# Fitting an antibody to a mixed surface on a RusA endonuclease

A surface that mixes positive, negative and nonpolar side chains poses an awkward chemical problem. A binder must cover the nonpolar groups while giving each buried charge a partner to replace the water it loses. The target here, a bacterial RusA family crossover junction endodeoxyribonuclease, presented such a surface across helices and loops, and the binder was an antibody Fv. All structures and binding outcomes were computed rather than measured.

Target sequence: MLPFEFIVTGSPVSLQTNNRTLLQNWKAKVRQAALDRLPVGASPIITPVRVIIAHYYKRQPPDIDNIIKPIIDGLNLVVYADDKQVTDLIVKRRNLKSLVNVQTIPAIIAQAFANDEPFVYVKIDVASEPFEL

Starting Fv: VH: EVQLQESGPSLVKPSQTLSLTCSVTGDSVTNGAWSWIRKFPGNKLEYMGYITLSGSTYYHPSLKSRISITRDTSKNQYYLQLNSVTTEDTATYYCASALGTVWGAGTTVTVSS VL: DIVLTQSPATLSVTPGDSVSLSCRASQSVVIDLHWYQQKSHESPRLLIKYRKTRQSGIPSRFSGSGSGTDFTLSINSVETEDFGMYFCQQFDDDHSTFGGGTKLEIK

In silico complex, binder last:
């Protein structure tokens, strides 16, 4: 059932936060967003995966590397069986204020983009071939 | 269809090591995360721990000093070892997938002199 | 450890009644709360995962709700096959515990 795509509304929480409750809530929000999109009866993926994370922000985003682990961990045993299956990772950050007159908007992003609030796009896909750079 | 079957002794003496085997059929043991769960007299359940797809293990904190969960890919089995048992370890032991979607039938183990 | 307290311990009902079973966590588990049924002489069966996601094959009369510390399993119009034990479970990376159970029995 790859590729698997979903949106998490709101701003991601940095791995470096001192607020453990905030981090726990964010991980659960990621998990819930994935659960809302999974087919009934879907089992976690057991093969290597590529994960794409794109943070669409308005103001003062966290450092891009600090948003990774909470999202990856939130999907463990939900989308994939073991977070060690994540062999390929692409992380992007996009300023919503800089996105005007865009002619091609993926359907999954269109509604979240129209709301003009921060969100995170997540895609889980088949891992790249071993020598594909 | 994945099926799980527990095997091992029904009686173990105090201070010995309890060793149980879970045989997995219908899929490879490396294609899942697998747990051990026990039910005490009085209907109390305890999640003892699990082994991940990659072989990492996670254990209940109260058992961490005496529990081991391992697997053998060639036999398509995974195992529970529980050291230094007492009568309080008397329970029905279940193997199950880590998410609880598949369960074995359970095996009752009594710890007694 | 996170302690899960289920109430009531026993619930006696007539088939056709609608019931709610409570699970309270000693600290927030956010959405990481699961529900199991265990009938006499059977292994546990997962009903609901992540507070509200029904497993494949589970009748729609079962539903779950709640978040944080307070969770509810609802059975709309109890059927005779529904009698047995019900357990809640929290499961996150390093910690998994079960509640003490609620026995659903015929009045």
């Amino acid at each position: 059932m790859l590729p698997f795509e979903f949106i998490v509304t709101g701003s991601p929480v940095s791995l470096q936060t001192n607020n453990r409750t905030l981090l726990q809530n964010w991980k659960a929000k990621v998990r819930q967003a994935a659960l809302d999109r999974l087919p009934v009866g879907a089992s976690p993926i057991i093969t290597p995966v590529r994960v794409i994370i794109a943070h669409y922000y308005k103001r003062q985003p966290p450092d891009i590397d600090n948003i990774i682990k909470p999202i990856i961990d939130g999907l463990n045993l939900v989308v994939y069986a073991d977070d060690k299956q994540v062999t390929d990772l692409i992380v992007k950050r996009r300023n919503l204020k800089s996105l005007v007159n865009v002619q091609t908007i993926p359907a999954i992003i269109a509604q979240a983009f129209a709301n003009d609030e921060p969100f995170v796009y997540v895609k889980i896909d088949v891992a790249s071939e071993p020598f594909e750079l | 269809e994945v099926q799980l079957q527990e095997s091992g002794p029904s009686l173990v003496k105090p201070s010995q090591t309890l060793s149980l085997t879970c045989s997995v059929t219908g899929d490879s043991v490396t294609n899942g995360a697998w747990s051990w769960i026990r039910k005490f007299p009085g209907n109390k359940l305890e999640y003892m721990g699990y082994i991940t797809l990659s072989g990492s293990t996670y254990y209940h904190p109260s058992l961490k000093s005496r529990i081991s969960i391992t697997r053998d890919t060639s036999k398509n089995q995974y195992y529970l070892q529980l050291n230094s048992v007492t009568t309080e370890d008397t329970a029905t032991y279940y193997c199950a997938s880590a998410l609880g979607t598949v369960w074995g039938a359970g095996t009752t183990v009594t710890v007694s002199s | 450890d996170i302690v899960l307290t289920q109430s009531p311990a026993t619930l006696s009902v007539t088939p056709g009644d609608s019931v709610s079973l409570s699970c309270r966590a000693s600290q927030s588990v956010v959405i990481d709360l699961h529900w199991y049924q265990q009938k006499s002489h059977e292994s546990p069966r997962l009903l609901i995962k992540y507070r509200k996601t029904r497993q494949s094959g589970i009748p729609s009369r079962f539903s779950g709700s709640g978040s944080g510390t307070d969770f509810t399993l609802s059975i709309n119009s109890v059927e005779t096959e529904d009698f047995g034990m019900y357990f809640c479970q929290q499961f996150d990376d390093d910690h998994s515990t079960f509640g003490g159970g609620t026995k659903l029995e015929i009045k």

Numbering runs sequentially along each chain, without an antibody numbering scheme. Binder residues are marked VH or VL, and unmarked residues belong to the target.

In the starting model, CDR-H2 gathered around Asp82 and Lys84, while CDR-L1 and CDR-L2 lay along the helical stretch from Gln24 to Leu35. Both CDR3 loops reached Leu77. Each trial was built on the best design so far, the incumbent, and compared with it.

## Trial 1: VH L53D, VL S28T and VL S56R

With VH L53D, VL S28T and VL S56R in the sequence, predicted affinity was far lower. VH Leu53 had packed against Ile46, Ala81, Asp82 and Gln85, VL Ser28 had made a backbone hydrogen bond with Gln24, and VL Ser56 had grazed Gly41. The variant could not be placed reliably on the target. A carboxylate beside Asp82 was a plausible liability, though any of the substitutions could have contributed.

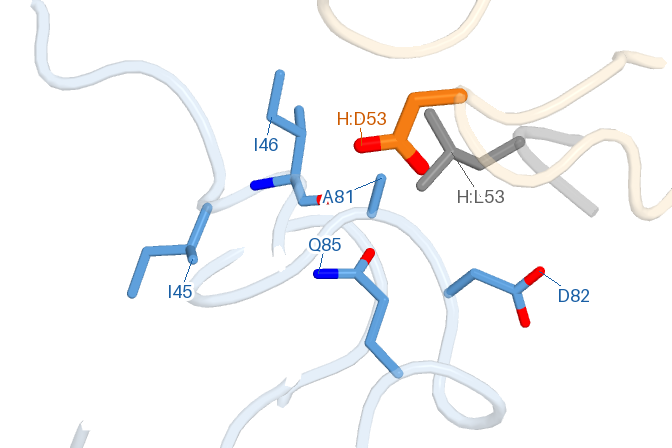
VH L53D beside Ile46, Ala81, Asp82 and Gln85, with the old side chain gray, the new one orange and target residues blue. The close-ups each come from a single predicted structure, whose polar contacts are dashed; the text goes by what most predictions agree on, which may be fewer bonds.

## Trial 2: VL D93E

Following VL D93E, the Fv was predicted to bind more strongly, and it became the incumbent. Both the old and new carboxylates in CDR-L3 sat near the like charge of Asp73, so the contacts did not explain the gain. Glutamate's extra methylene may have allowed a more comfortable position.

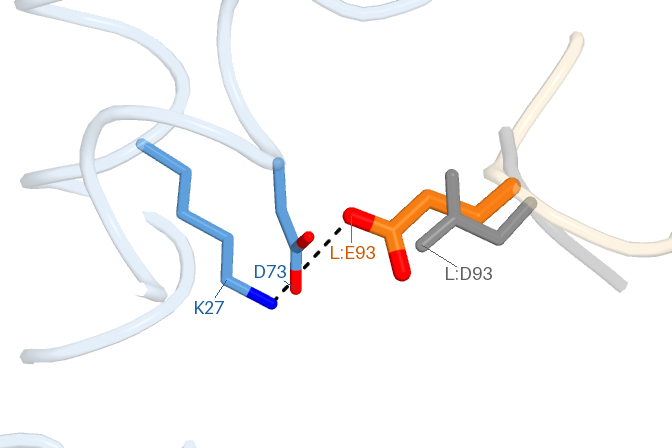
VL D93E with Lys27 and Asp73.

## Trial 3: VL R51H

When the binder acquired VL R51H, the modelled complex was about as stable as before, and the incumbent stayed. Histidine preserved the hydrogen bond that arginine had made from CDR-L2 to Gln32. This neutral amide apparently needed neither arginine's length nor its charge.

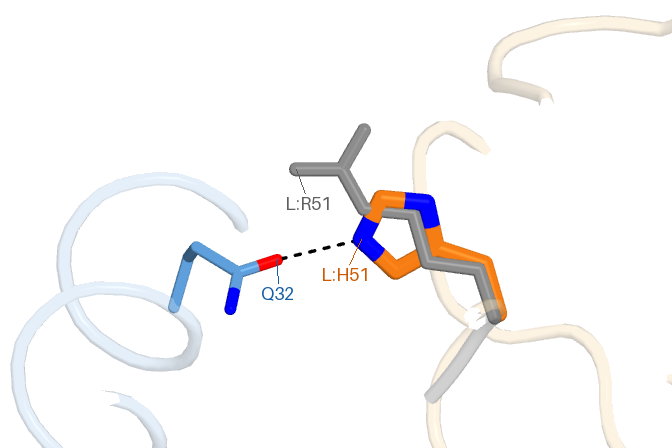
VL R51H with Gln32.

## Trial 4: VH N31D, VH L53K and VL V30N

Once VH N31D, VH L53K and VL V30N were in place, computed affinity was lower. VH Asp31 still packed on Ile46, but VH Lys53 lost Ala81 and formed no salt bridge with Asp82. VL Asn30 kept Ala28 and lost Gln24. The hydrogen bonds from VH Thr52 to Asp82, VH Ser56 to Lys84 and VL Ser28 to Gln24 also disappeared, suggesting that both chains had loosened.

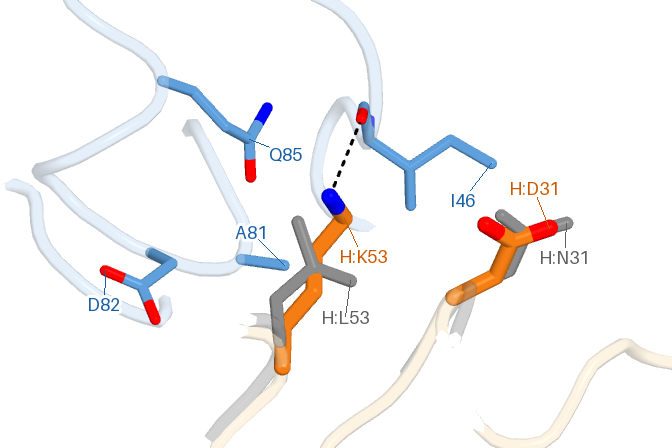
VH L53K and VH N31D with Ile46, Ala81, Asp82 and Gln85.

## Trial 5: VH S54D, VL Y50W and VL R51K

After VH S54D, VL Y50W and VL R51K, predicted binding was far weaker. VH Ser54 had hydrogen-bonded to Asp82 through both backbone and side chain, VL Tyr50 had rested on Arg31, Leu35 and Val78, and VL Arg51 had bonded to Gln32. No dependable pose emerged. Replacing a hydroxyl donor with a negative charge could have repelled Asp82, and tryptophan could have crowded its site, but these effects were not separated.

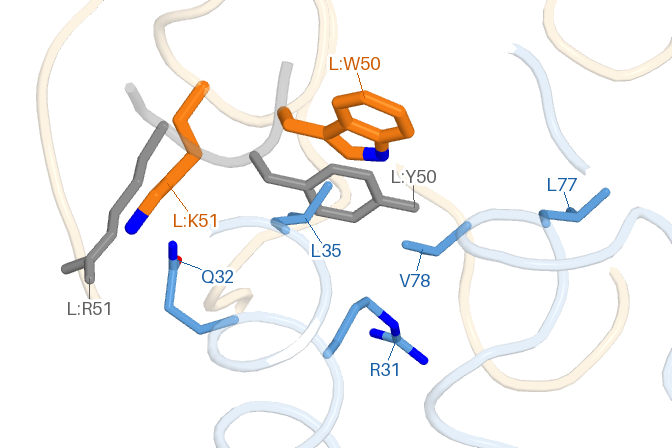
VL Y50W and VL R51K with Arg31, Gln32, Leu35 and Val78.

## Trial 6: VL K52R, VL F91I and VL E93K

With VL K52R, F91I and E93K, the complex was expected to be about as stable, so none was kept. VL Arg52 formed a salt bridge with Asp36, where lysine had only brushed Gln32. VL Ile91 lost phenylalanine's packing on Leu77, and VL Lys93 left Asp73 without finding a steady partner. Gains and losses may have cancelled.

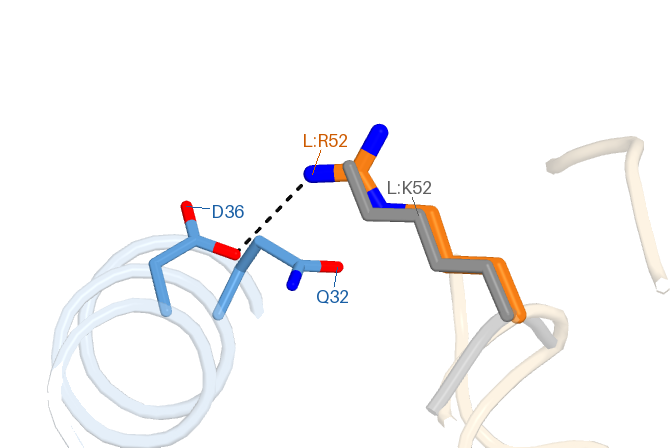
VL K52R with Gln32 and Asp36.

## Trial 7: VH S56D and VL R51H

Once VH S56D and VL R51H were in the sequence, predicted affinity was higher, and both passed into the new incumbent. VH Asp56 turned serine's hydrogen bond with Lys84 into a salt bridge, while VL His51 maintained the bond to Gln32. Because R51H alone had made little difference on the same background, the new charge pair was the likely source of the gain.

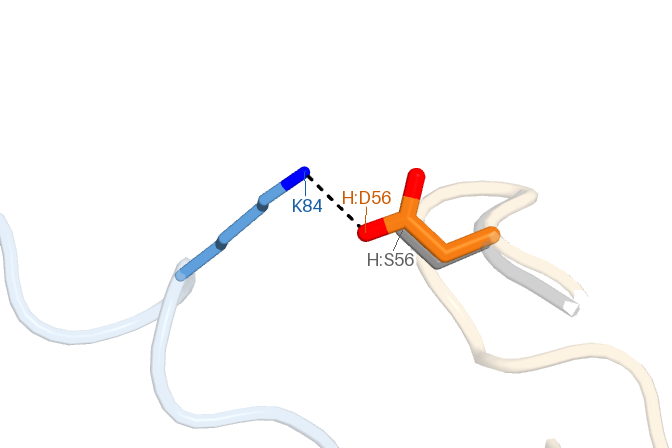
VH S56D with Lys84.

## Trial 8: VH L53I and VL V29A

Following VH L53I and VL V29A, the Fv was predicted to bind far more weakly. VH Leu53 had nestled between Ile46 and the Asp82 region, whereas VL Val29 had hardly reached Gln24. The variant's placement was too uncertain to interpret. Isoleucine branches nearer the backbone than leucine and may have fitted poorly, or the smaller alanine may have left CDR-L1 unsupported.

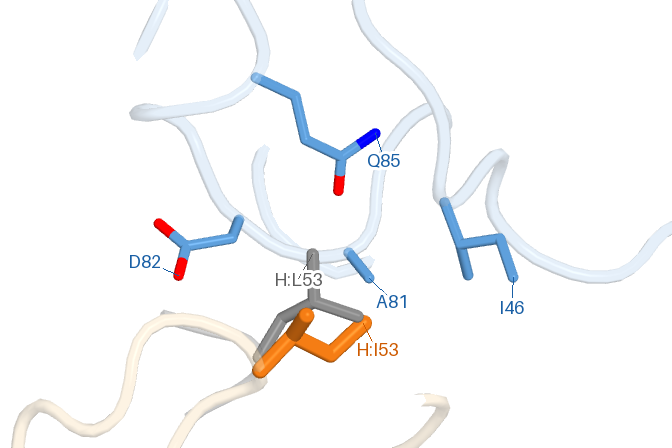
VH L53I with Ile46, Ala81, Asp82 and Gln85.

## Trial 9: VH D56E, VH L99D and VL F91M

When the binder took on VH D56E, VH L99D and VL F91M, the modelled complex was far less stable. VH Glu56 retained the salt bridge to Lys84 and added packing against it. However, VH Asp99 and VL Met91 both gave up Leu77, and VL Ile31 lost its packing on Arg31. Stripping the nonpolar cover from Leu77 seemed the likeliest cause.

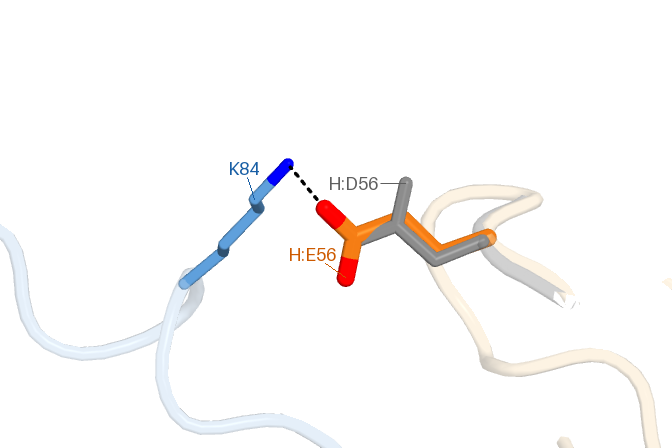
VH D56E with Lys84.

## Trial 10: VH A33P, VL V30A and VL D32N

With VH A33P, VL V30A and VL D32N in place, computed affinity was higher, and all were carried forward. VH Pro33 added a light touch on Ala81 to that on Leu77. VL Ala30 kept Gln24 but released Ala28, and VL Asn32 exchanged a salt bridge with Arg31 for a hydrogen bond.

Nearby, VL Asp92 gained salt bridges with Lys27 and Arg31, and VL Ser28 bonded further to Gln24, although VH Ser54 stopped packing on Lys84. The VL loops may have settled into a better arrangement, but no single substitution could be credited.

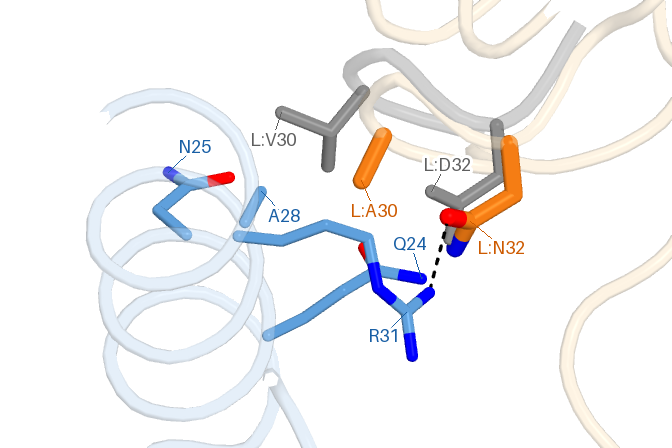
VL V30A and VL D32N with Gln24, Ala28 and Arg31.

## Trial 11: VL D92N and VL E93Y

After VL D92N and E93Y, predicted binding was about as strong as before, and the incumbent stood. VL Asn92 replaced the salt bridges with a hydrogen bond to Arg31. VL Glu93 had been bonding to Asn76 while lying near Asp73 and Asp83, whereas tyrosine only skimmed Asn76 and Leu77. Relief of that repulsion, with added packing of VH Leu53 on Ala81, may have offset the lost attraction.

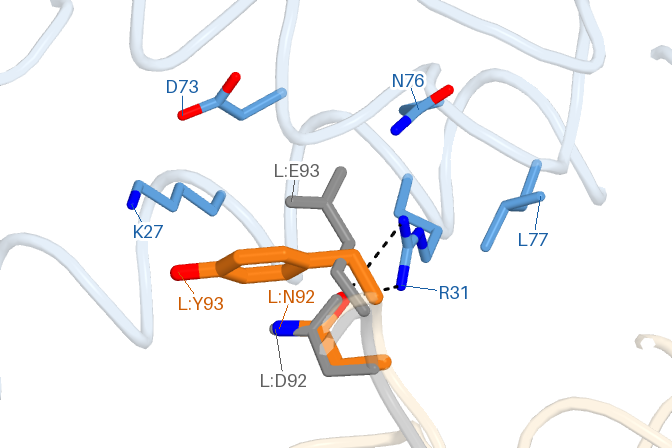
VL D92N and VL E93Y with Lys27, Arg31, Asp73, Asn76 and Leu77.

## Trial 12: VH L53F and VL S56R

With VH L53F and VL S56R, the complex was expected to be less stable. VL Arg56, like serine, scarcely met Val40 and Gly41. VH Phe53 stayed against Asp82 but traded Ile46 for Gln85. Although VH Ser54 regained packing on Lys84, both it and VH Thr52 lost their hydrogen bonds to Asp82, suggesting that the ring had displaced CDR-H2.

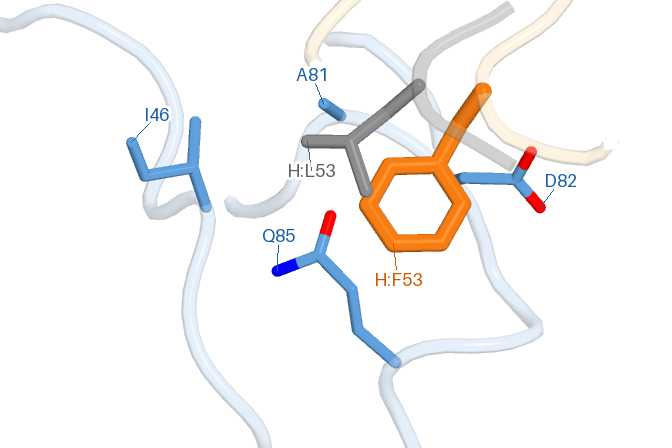
VH L53F with Ile46, Ala81, Asp82 and Gln85.

## Trial 13: VH Y50R and VL N32I

Once VH Y50R and VL N32I were introduced, predicted affinity was far lower. VH Tyr50 had lightly touched Leu77, and arginine found no lasting contact. VL Ile32 packed on Arg31, Leu77 and Val78 but could not supply asparagine's hydrogen bond. Despite extra packing elsewhere, VL Ser28 lost its bonds to Gln24 and VL Ile31 left Ala28. Nonpolar contact apparently did not repay the polar losses, though the new arginine may have carried its own cost.

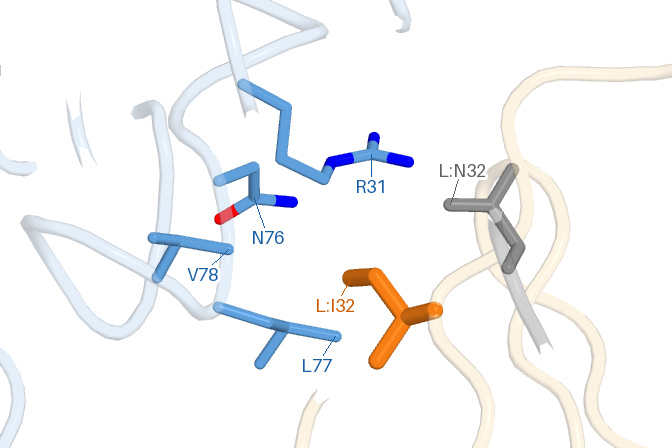
VL N32I with Arg31, Leu77 and Val78.

## Trial 14: VL E93D

Following VL E93D, the Fv was predicted to bind about as strongly, so glutamate stayed. Aspartate gave up the bond to Asn76 and the proximity to Asp73 and Asp83, pairing instead with Lys27, while VH Leu53 picked up Ala81. Glutamate's advantage in trial 2 therefore seemed to depend on the surrounding sequence.

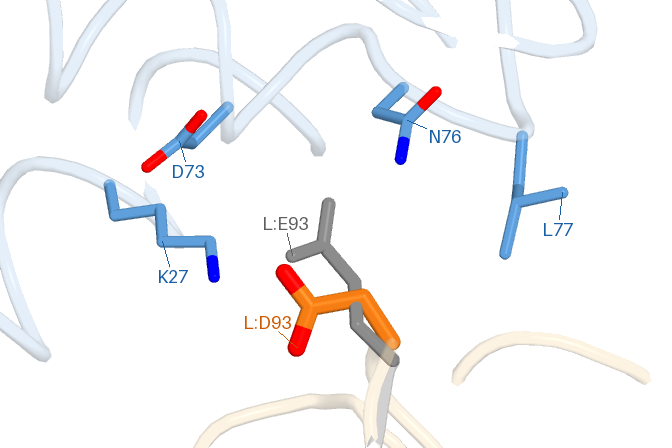
VL E93D with Lys27, Asp73 and Asn76.

## Trial 15: VH P33V and VL V29F

When the binder acquired VH P33V and VL V29F, the modelled complex was far less stable. VH Val33 packed more fully than proline on Leu77 and Ala81, while VL Phe29 lost valine's slight contact with Gln24. New contacts included a hydrogen bond from VL Tyr50 to the Leu77 backbone, but VL Ser28 released Gln24 and VL Phe91 released Leu77. Either larger side chain could have pushed its neighbors out of position.

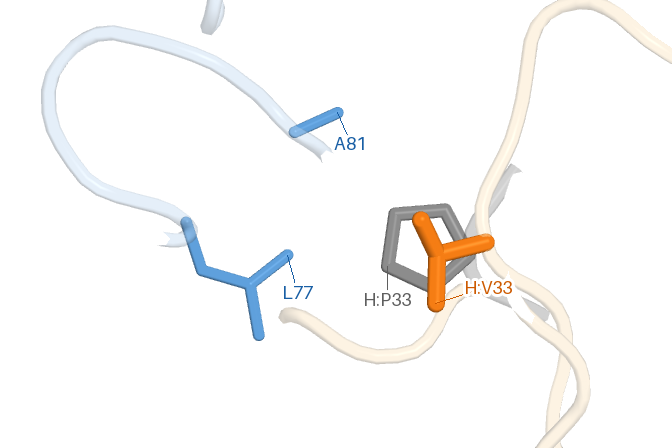
VH P33V with Leu77 and Ala81.

## Trial 16: VL N32V and VL E93Q

With VL N32V and E93Q in the sequence, computed affinity was far lower. VL Val32 packed on Arg31 without hydrogen-bonding to it, and VL Gln93 lost Asn76 and held no steady contact. VH gained packing on Ala81, but VL Asp92 lost its salt bridges and VL Ser28 lost a bond to Gln24. Since VL position 93 had tolerated varied residues, the nonpolar residue at VL position 32 was the stronger suspect.

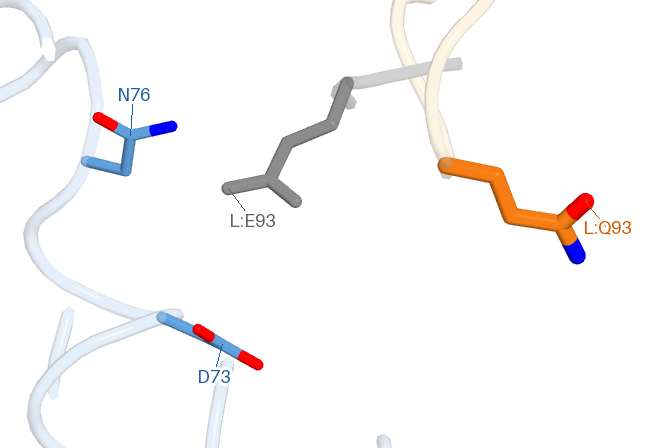
VL E93Q with Asp73 and Asn76.

## The resulting design

The best design was the incumbent from trial 10, carrying VH A33P and S56D with VL V30A, D32N, R51H and D93E. It was predicted to bind far better than the starting Fv, and its interface was modelled with confidence.

Final Fv: VH: EVQLQESGPSLVKPSQTLSLTCSVTGDSVTNGPWSWIRKFPGNKLEYMGYITLSGDTYYHPSLKSRISITRDTSKNQYYLQLNSVTTEDTATYYCASALGTVWGAGTTVTVSS VL: DIVLTQSPATLSVTPGDSVSLSCRASQSVAINLHWYQQKSHESPRLLIKYHKTRQSGIPSRFSGSGSGTDFTLSINSVETEDFGMYFCQQFDEDHSTFGGGTKLEIK

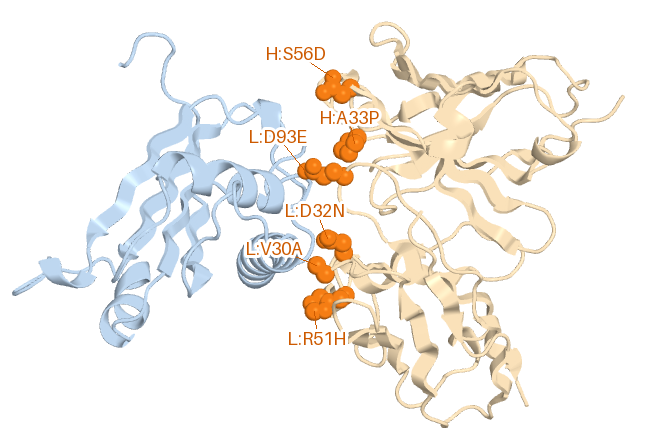
The final complex, with the target pale blue, the binder pale orange and side chains that differ from the start as orange spheres.

## What this target wants from a binder

On the VH side, the predictions favored small hydroxyl residues, VH Thr52 and Ser54, around Asp82, and a carboxylate at VH position 56 facing Lys84. VH Leu53 suited the space beside Ile46. Every variant replacing it fared worse, though each carried other substitutions.

Along the helix, they favored a polar residue such as VL Asn32 at Arg31, with VL Asp92 reaching Lys27 and Arg31, and VL Ser28 holding Gln24. VL Ile31 and Tyr50 provided packing, and either histidine or arginine at VL position 51 served Gln32. Leu77 was best left covered by VH Leu99 and VL Phe91, while VL position 93 was comparatively permissive.

The changes to avoid, all inferred from combined substitutions, were negative charge against Asp82 or Leu77, bulk at VH position 53, nonpolar residues at VL position 32 and resizing VL Val29. Added packing was not favored when it came at the expense of the hydrogen bonds to Gln24 or Asp82.